# Side-chain swaps in an antibody against biotin carboxyl carrier protein

The target is the biotin carboxyl carrier protein subunit of bacterial acetyl-CoA carboxylase.

Target sequence: MSEIRAPITGNVWKVLVGEGDAIEVDQMVAILESMKLEIPVESEHAGTVKKVLVRPDDVVTEGDVMVELG

Starting antibody Fv, numbered sequentially along each chain: VH: QVQLKQSGPGLVQPSQSLSITCTVSGFSLTDVLIHWVRQSPGKGLEWLGVIWNNGRKYYNTPFTSRLSINKDNSKSQVFFKMNSLQSNDTAIYYCARSLSWLPDYFDYWGQGTLVTVSA VL: DILLTQSPVILSVSPGERVSFSCRASQSVSNRLHWYQQRTNGSPRLLIKYATTLADGIPSRFSGSGSGTDFTLSINSVESEDIADYYCQQAYGAADTFGAGTKLELK

A model of the two together, with the target as the first chain:
């Protein structure tokens, strides 16, 4: 099981993927906002999105699982 | 004074590429996002994509294979290119800005470029 | 994509009347719903940001309300310069989307 985790603590501004999407290594899957900066969340893995665990406006802490890959 | 001025062709042949330049003044491209939106009778207003202040890009899914957005910060220019145009791509194309800290809405818009794809 | 349904399609009113424009989202967009005015041959003009906040330079006769899925733009006393199309836009989803618009005309 591969997971995409928050690289920093921040607010989820956008979620760019949904269940069943195929994603590639380095693909952007979400954007966090922290201190008025937009921080892309990129996948370290290829795979198919199994679950999306965050929504826009959620607050995440560094390391929180945002997306599970199958 | 904030301005976005657009140039580019009005009439395009089928299967050809569309290129529009958005030239900005009154602000720096390093402080803003530049979005592209088109307006057609069939689909209304459609968001096409964005280039961030740092040059990263995100394109709306239906356009990822044929859309390219680039910019030159020193020339205050954003370049929109869309390939393989068909008749249903006939629309008015706009560039629009959002501040990098308020990216949800578009506070200034270009004058629009009418693009007609001949049948 | 998040669908925004605007109603009615056309509003015909006399000067001085109060009018309201409806925008309904297919899922919650929180408060990330913005309103634009577009006059004939013009570009869209930002009116309301974040559902309720007047944009700079917009007359106080315009107001916005709602959150989640149901949003309203109101003009408390229509003036001839308000003749335009009005659009809602959401920024909650991955792609921004717009409603189909409501045309305001004077009778």
């Amino acid at each position: 099981m591969s997971e995409i985790r928050a690289p920093i603590t921040g607010n989820v501004w956008k979620v760019l993927v949904g269940e069943g999407d195929a994603i590639e290594v380095d693909q952007m899957v979400a954007i966090l906002e922290s201190m008025k900066l937009e921080i892309p969340v990129e996948s370290e893995h290829a795979g198919t999105v199994k679950k999306v665990l965050v929504r826009p406006d959620d607050v995440v802490t560094e390391g929180d699982v945002m997306v599970e890959l199958g | 004074q904030v301005q976005l001025k657009q140039s580019g062709p009005g009439l395009v042949q089928p299967s050809q590429s569309l290129s529009i330049t958005c030239t900005v003044s009154g602000f720096s491209l390093t402080d803003v996002l530049i979005h592209w939106v088109r307006q057609s009778p069939g689909k209304g207003l459609e968001w096409l994509g964005v280039i961030w202040n740092n040059g990263r890009k995100y394109y709306n899914t239906p356009f990822t294979s044929r859309l390219s957005i680039n910019k030159d910060n020193s020339k205050s220019q954003v370049f929109f290119k869309m390939n393989s145009l068909q008749s249903n791509d006939t629309a008015i194309y706009y560039c629009a800005r959002s501040l990098s800290w308020l990216p949800d809405y578009f506070d200034y818009w270009g004058q629009g470029t009418l693009v007609t794809v001949s049948a | 994509d998040i669908l925004l349904t605007q109603s009615p399609v056309i509003l015909s009113v006399s000067p001085g009347e109060r009018v309201s424009f409806s925008c309904r989202a297919s899922q919650s967009v929180s408060n990330r719903l913005h309103w634009y005015q577009q006059r004939t041959n013009g570009s869209p003009r930002l009116l309301i940001k974040y559902a309720t906040t007047l944009a700079d330079g917009i007359p106080s006769r315009f107001s916005g309300s709602g959150s989640g899925t149901d949003f309203t733009l109101s003009i408390n006393s229509v003036e001839s310069e308000d003749i335009a199309d009005y659009y809602c836009q959401q920024a909650y989803g991955a792609a921004d989307t717009f409603g189909a618009g409501t045309k305001l005309e004077l009778k």

All structures and binding effects described here are computed predictions rather than measurements.

## Step 1: Light-chain Tyr92

The starting design is our first reference. The swap is light-chain tyrosine 92 to aspartate, removing a ring that rests on target Pro56.

The substitution reduces predicted affinity, and the reference stands. The variant has no reliable modelled pose, but a small, charged side chain is probably a poor partner for proline's nonpolar ring.

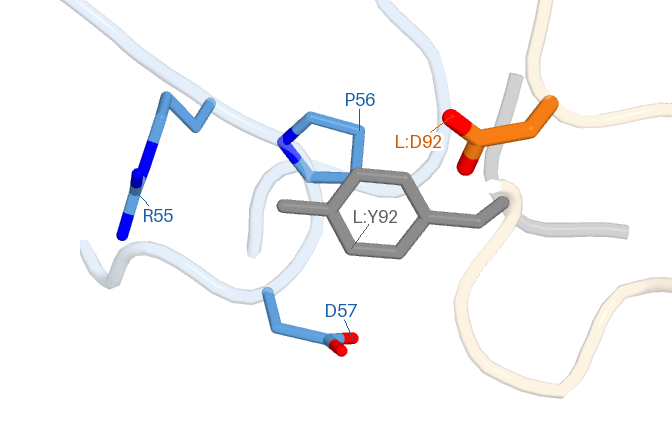
Light-chain tyrosine 92 to aspartate, with the old side chain gray, the new one orange, and target Arg55, Pro56 and Asp57 blue. Dashes in these pictures mark polar contacts in a single prediction; the text counts only contacts that most of the models share.

## Step 2: Light-chain Gly93

Next comes light-chain glycine 93 to aspartate. The glycine's backbone hydrogen-bonds to target Lys14.

Predicted binding suffers, so glycine stays. The complex cannot be modelled with confidence, leaving no contacts to explain why aspartate is unfavorable in this setting.

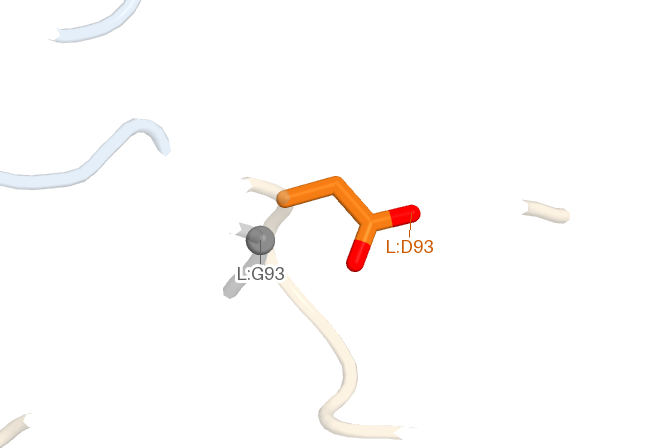
Light-chain glycine 93 to aspartate, with no target residue close enough to draw.

## Step 3: Light-chain Arg32, Tyr92 and Ala94

Three light-chain swaps come together: arginine 32 to serine, tyrosine 92 to phenylalanine and alanine 94 to glycine. The arginine lies against target Trp13, hydrogen-bonds to its backbone and forms a salt bridge with target Asp57. The tyrosine and alanine touch target Pro56 and Leu16, respectively.

This variant is a weaker predicted binder and is set aside. Its pose is uncertain. Losing arginine's reach and charge is a plausible cause, although the three effects cannot be separated.

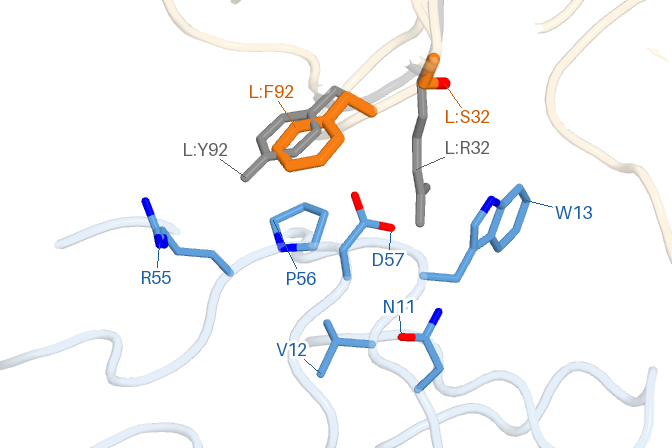
Light-chain arginine 32 to serine and tyrosine 92 to phenylalanine, overlaid on the earlier pose, with target Asn11, Val12, Trp13, Arg55, Pro56 and Asp57.

## Step 4: Heavy-chain Tyr58

Heavy-chain tyrosine 58 to phenylalanine removes the hydroxyl from a ring that sits against target Leu16.

The swap seems to leave predicted complex formation about the same, and the reference keeps tyrosine. Phenylalanine also meets target Leu16, suggesting that the ring supplies the useful contact in this pose.

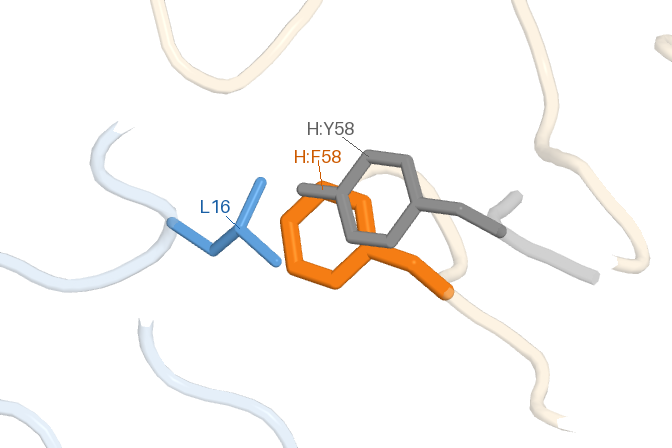
Heavy-chain tyrosine 58 to phenylalanine, beside target Leu16.

## Step 5: Heavy-chain Tyr58 and Asp104, light-chain Gly93

Heavy-chain tyrosine 58 to phenylalanine now joins heavy-chain aspartate 104 to valine and light-chain glycine 93 to lysine. The tyrosine touches target Leu16, the aspartate hydrogen-bonds to target Trp13, and the glycine's backbone bonds to target Lys14.

In summary, this is a predicted setback, and the reference holds. No dependable pose emerges. Valine's side chain cannot hydrogen-bond, and lysine might repel target Lys14, but neither effect is isolated.

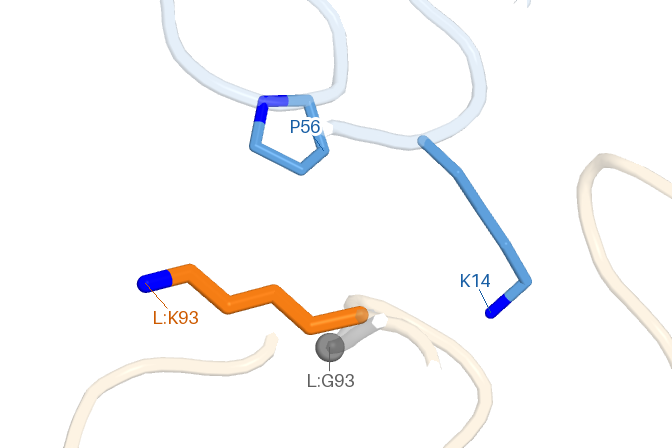
Light-chain glycine 93 to lysine, overlaid on the earlier pose, with target Lys14 and Pro56.

## Step 6: Heavy-chain Tyr58 and light-chain Tyr92

Heavy-chain tyrosine 58 to phenylalanine is paired with light-chain tyrosine 92 to glycine. The original rings contact target Leu16 and Pro56, respectively.

The substitutions lower computed affinity and are dropped. The pose is unresolved, but since the heavy-chain swap alone is neutral, suspicion falls on the glycine. As in step 1, target Pro56 probably loses a useful packing partner.

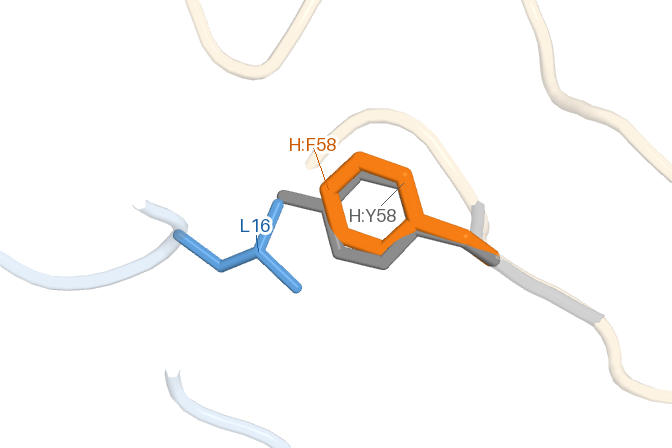
Heavy-chain tyrosine 58 to phenylalanine, overlaid on the earlier pose, with target Leu16.

## Step 7: Heavy-chain Arg56

Heavy-chain arginine 56 to tryptophan replaces a residue that leans on target Pro40 and forms a salt bridge with target Glu42.

Predicted binding improves, making this the reference. Tryptophan packs against both target residues. An exposed salt bridge often contributes little because water competes for the charges, so a broad ring may gain more by burying surface.

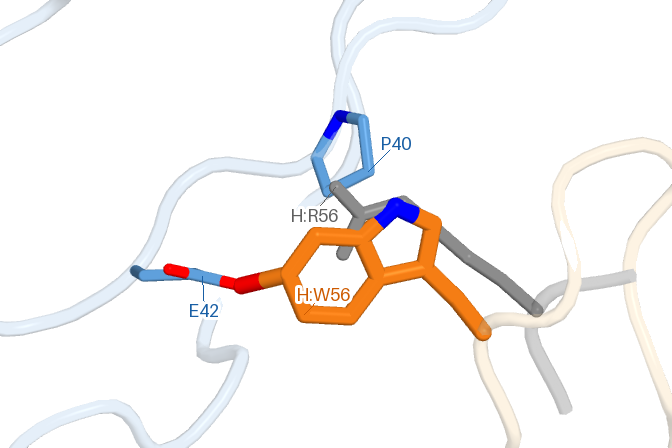
Heavy-chain arginine 56 to tryptophan, with target Pro40 and Glu42.

## Step 8: Heavy-chain Trp52 and Asp104

The heavy-chain swaps are tryptophan 52 to aspartate and aspartate 104 to tyrosine. In the reference, the tryptophan contacts target Ile31 and Glu38, while the aspartate only grazes target Trp13.

The variant is a stronger predicted binder and becomes the reference. Heavy-chain Asp52 just brushes target Met28, and heavy-chain Tyr104 lies against target Lys14. The unchanged heavy-chain Trp101 gains a backbone hydrogen bond to target Trp13 and packing with target Lys14 and Leu16. The benefit may come from this resettling of the interface, which cannot be assigned to either swap alone.

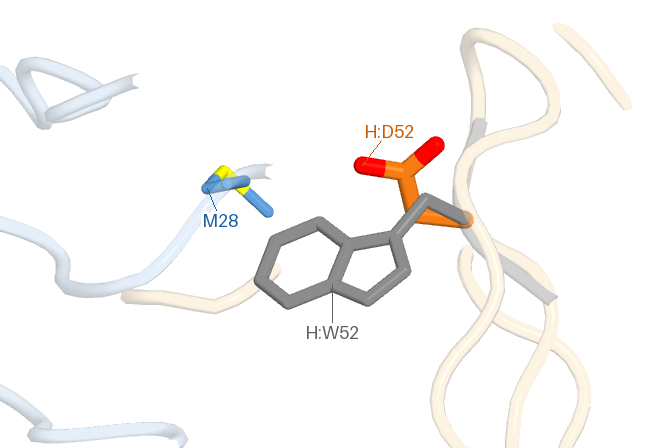
Heavy-chain tryptophan 52 to aspartate, with the old binder overlaid on the new pose, near target Met28.

## Step 9: Light-chain Tyr50

Light-chain tyrosine 50 to tryptophan enlarges a ring that touches target Trp13.

Relative to the reference, modelled complex formation seems essentially unaffected, so tyrosine stays. Tryptophan keeps the contact, and heavy-chain Ser100 gains a hydrogen bond to target Glu38 without evident benefit. The smaller ring apparently suffices.

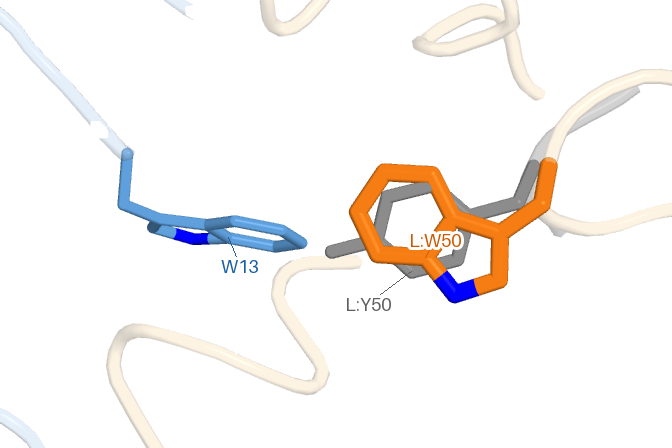
Light-chain tyrosine 50 to tryptophan, beside target Trp13.

## Step 10: Heavy-chain Asn53 and Ser100, light-chain Ala94

This step combines heavy-chain asparagine 53 to arginine, heavy-chain serine 100 to glycine and light-chain alanine 94 to serine. The asparagine has no lasting target contact, the old serine skims target Glu38, and the alanine meets target Leu16.

The result is a predicted improvement, and all three swaps enter the reference. Heavy-chain Arg53 forms a salt bridge with target Glu38, while the other two positions keep their contacts. Heavy-chain Tyr58 also gains a hydrogen bond to the backbone of target Met28. The charge pair is a plausible contributor, though it is not tested alone.

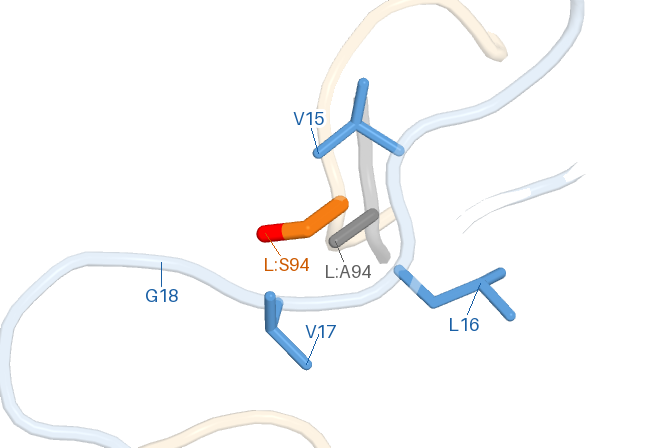
Light-chain alanine 94 to serine, with target Val15, Leu16, Val17 and Gly18.

## Step 11: Light-chain Gly93

Light-chain glycine 93 to aspartate is applied to the current reference, where the glycine's backbone still hydrogen-bonds to target Lys14.

The substitution enhances predicted affinity and is kept. Aspartate makes the same backbone bond, so the contacts do not explain the gain. The identical swap is unfavorable in step 2, which suggests that its value depends on the surrounding interface.

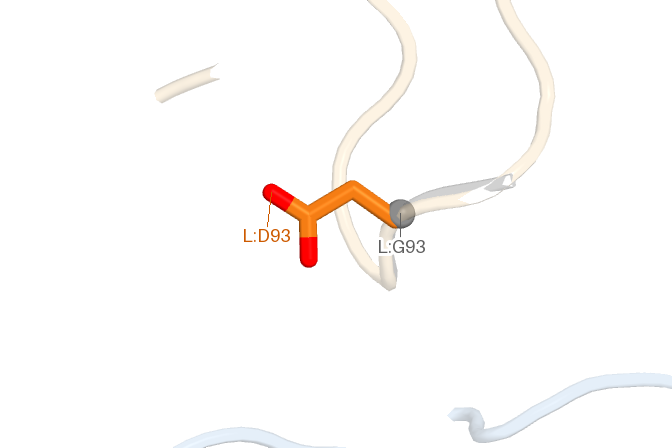
Light-chain glycine 93 to aspartate, with no target residue near enough to show.

## Step 12: Heavy-chain Trp56, Lys57 and Trp101

The heavy-chain swaps are tryptophan 56 to leucine, lysine 57 to serine and tryptophan 101 to isoleucine. Heavy-chain Trp56 now rests on target Glu24, Asp26 and Gln27, and the lysine grazes that same glutamine. Heavy-chain Trp101 makes a backbone hydrogen bond to target Trp13 and contacts target Lys14, Leu16, Ile31 and Glu38.

Predicted binding suffers severely, and the reference stands. No trustworthy pose is found. Smaller aliphatic side chains probably cannot cover the surface that two tryptophans do, although each swap's share is unknown.

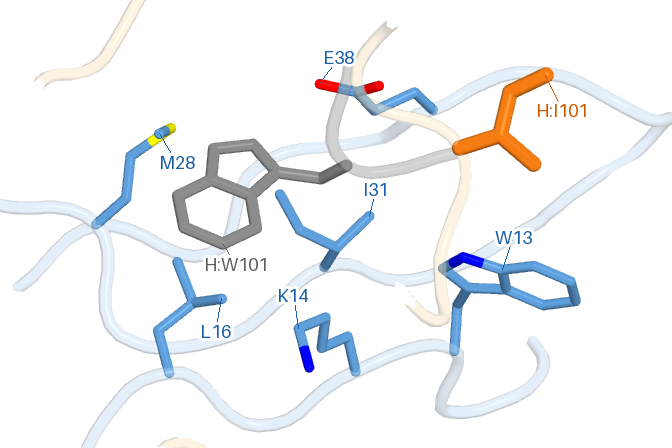
Heavy-chain tryptophan 101 to isoleucine, overlaid on the earlier pose, with target Trp13, Lys14, Leu16, Met28, Ile31 and Glu38.

## Step 13: Heavy-chain Pro103

Heavy-chain proline 103 to aspartate changes a loop residue that has no persistent target contact in the reference.

The variant is expected to bind more strongly and becomes the reference. Aspartate makes no persistent contact either, and heavy-chain Leu102 loses a backbone hydrogen bond to target Glu38. The contacts leave the gain unexplained, though releasing proline's backbone constraint might let the loop settle better.

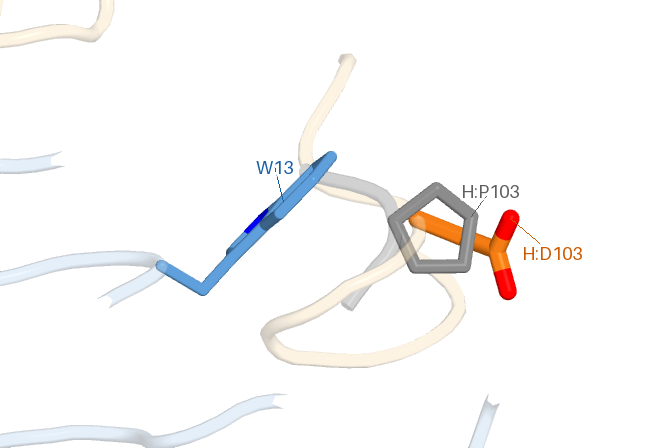
Heavy-chain proline 103 to aspartate, with target Trp13.

## Step 14: Light-chain Arg32

Light-chain arginine 32 to valine replaces the residue that lies against target Trp13, hydrogen-bonds to its backbone and pairs with target Asp57.

The swap seems to disfavor predicted complex formation, so arginine stays. Valine makes no stable target contact, presumably because it is short and has neither a charge nor side-chain hydrogen-bond donors. This supports our reading of step 3.

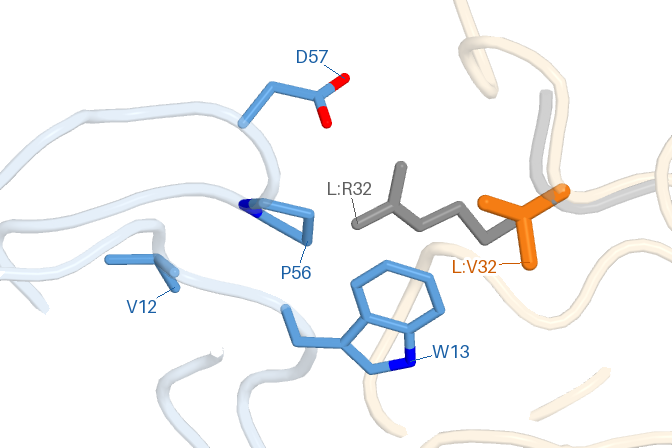
Light-chain arginine 32 to valine, with target Val12, Trp13, Pro56 and Asp57.

## Step 15: Heavy-chain Trp56 and Gly100

The heavy-chain swaps are tryptophan 56 to lysine and glycine 100 to serine. The tryptophan covers target Glu24, Asp26 and Gln27, while the glycine scarcely reaches target Glu38.

This is a predicted setback, and neither swap is kept. Lysine trades the packing for a hydrogen bond to the backbone of target Asp26, and serine's contact remains marginal. Heavy-chain Tyr58 exchanges packing against target Val17 for Met28, and heavy-chain Leu102 gains a backbone hydrogen bond to target Trp13. As in step 7, a broad ring appears preferable to a positive charge, though serine may share the blame.

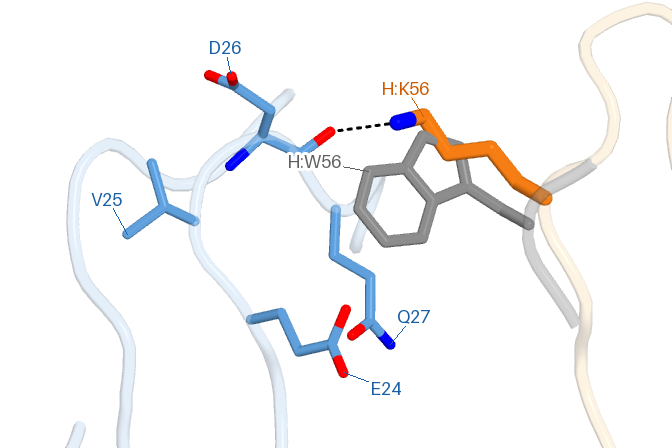
Heavy-chain tryptophan 56 to lysine, with target Glu24, Val25, Asp26 and Gln27.

## The final design

The best design is the reference from step 13, predicted to bind far better than the start. It carries the swaps from steps 7, 8, 10, 11 and 13.

Final sequence: VH: QVQLKQSGPGLVQPSQSLSITCTVSGFSLTDVLIHWVRQSPGKGLEWLGVIDRNGWKYYNTPFTSRLSINKDNSKSQVFFKMNSLQSNDTAIYYCARSLGWLDYYFDYWGQGTLVTVSA VL: DILLTQSPVILSVSPGERVSFSCRASQSVSNRLHWYQQRTNGSPRLLIKYATTLADGIPSRFSGSGSGTDFTLSINSVESEDIADYYCQQAYDSADTFGAGTKLELK

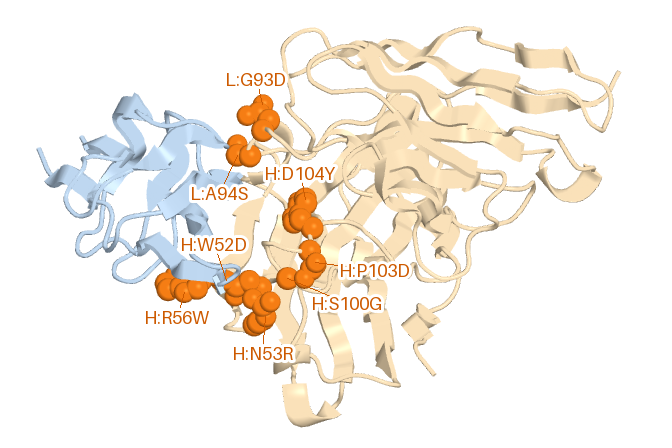
The final complex, with the target pale blue, the binder pale orange and side chains that differ from the start as orange spheres.

## What this target wants

The predictions favor broad aromatic packing. Heavy-chain Trp101 covers the patch around target Leu16, Met28 and Ile31, and heavy-chain Trp56 covers target Glu24, Asp26 and Gln27. Heavy-chain Tyr58 and Tyr104 meet target Leu16 and Lys14, while light-chain Tyr50 and Tyr92 meet target Trp13 and Pro56, respectively.

The favored design also has three salt bridges: light-chain Arg32 with target Asp57, heavy-chain Arg53 with target Glu38, and light-chain Asp96 with target Lys14. Only the first is probed by a single swap. Aspartate is favored at light-chain 93 and heavy-chain 103 in the remodelled interface, but that preference may not transfer to other backgrounds.

The predictions argue against shortening light-chain Arg32, removing the ring of light-chain Tyr92, or trading heavy-chain Trp56 and Trp101 for smaller side chains, although the evidence on those tryptophans comes mostly from combined swaps.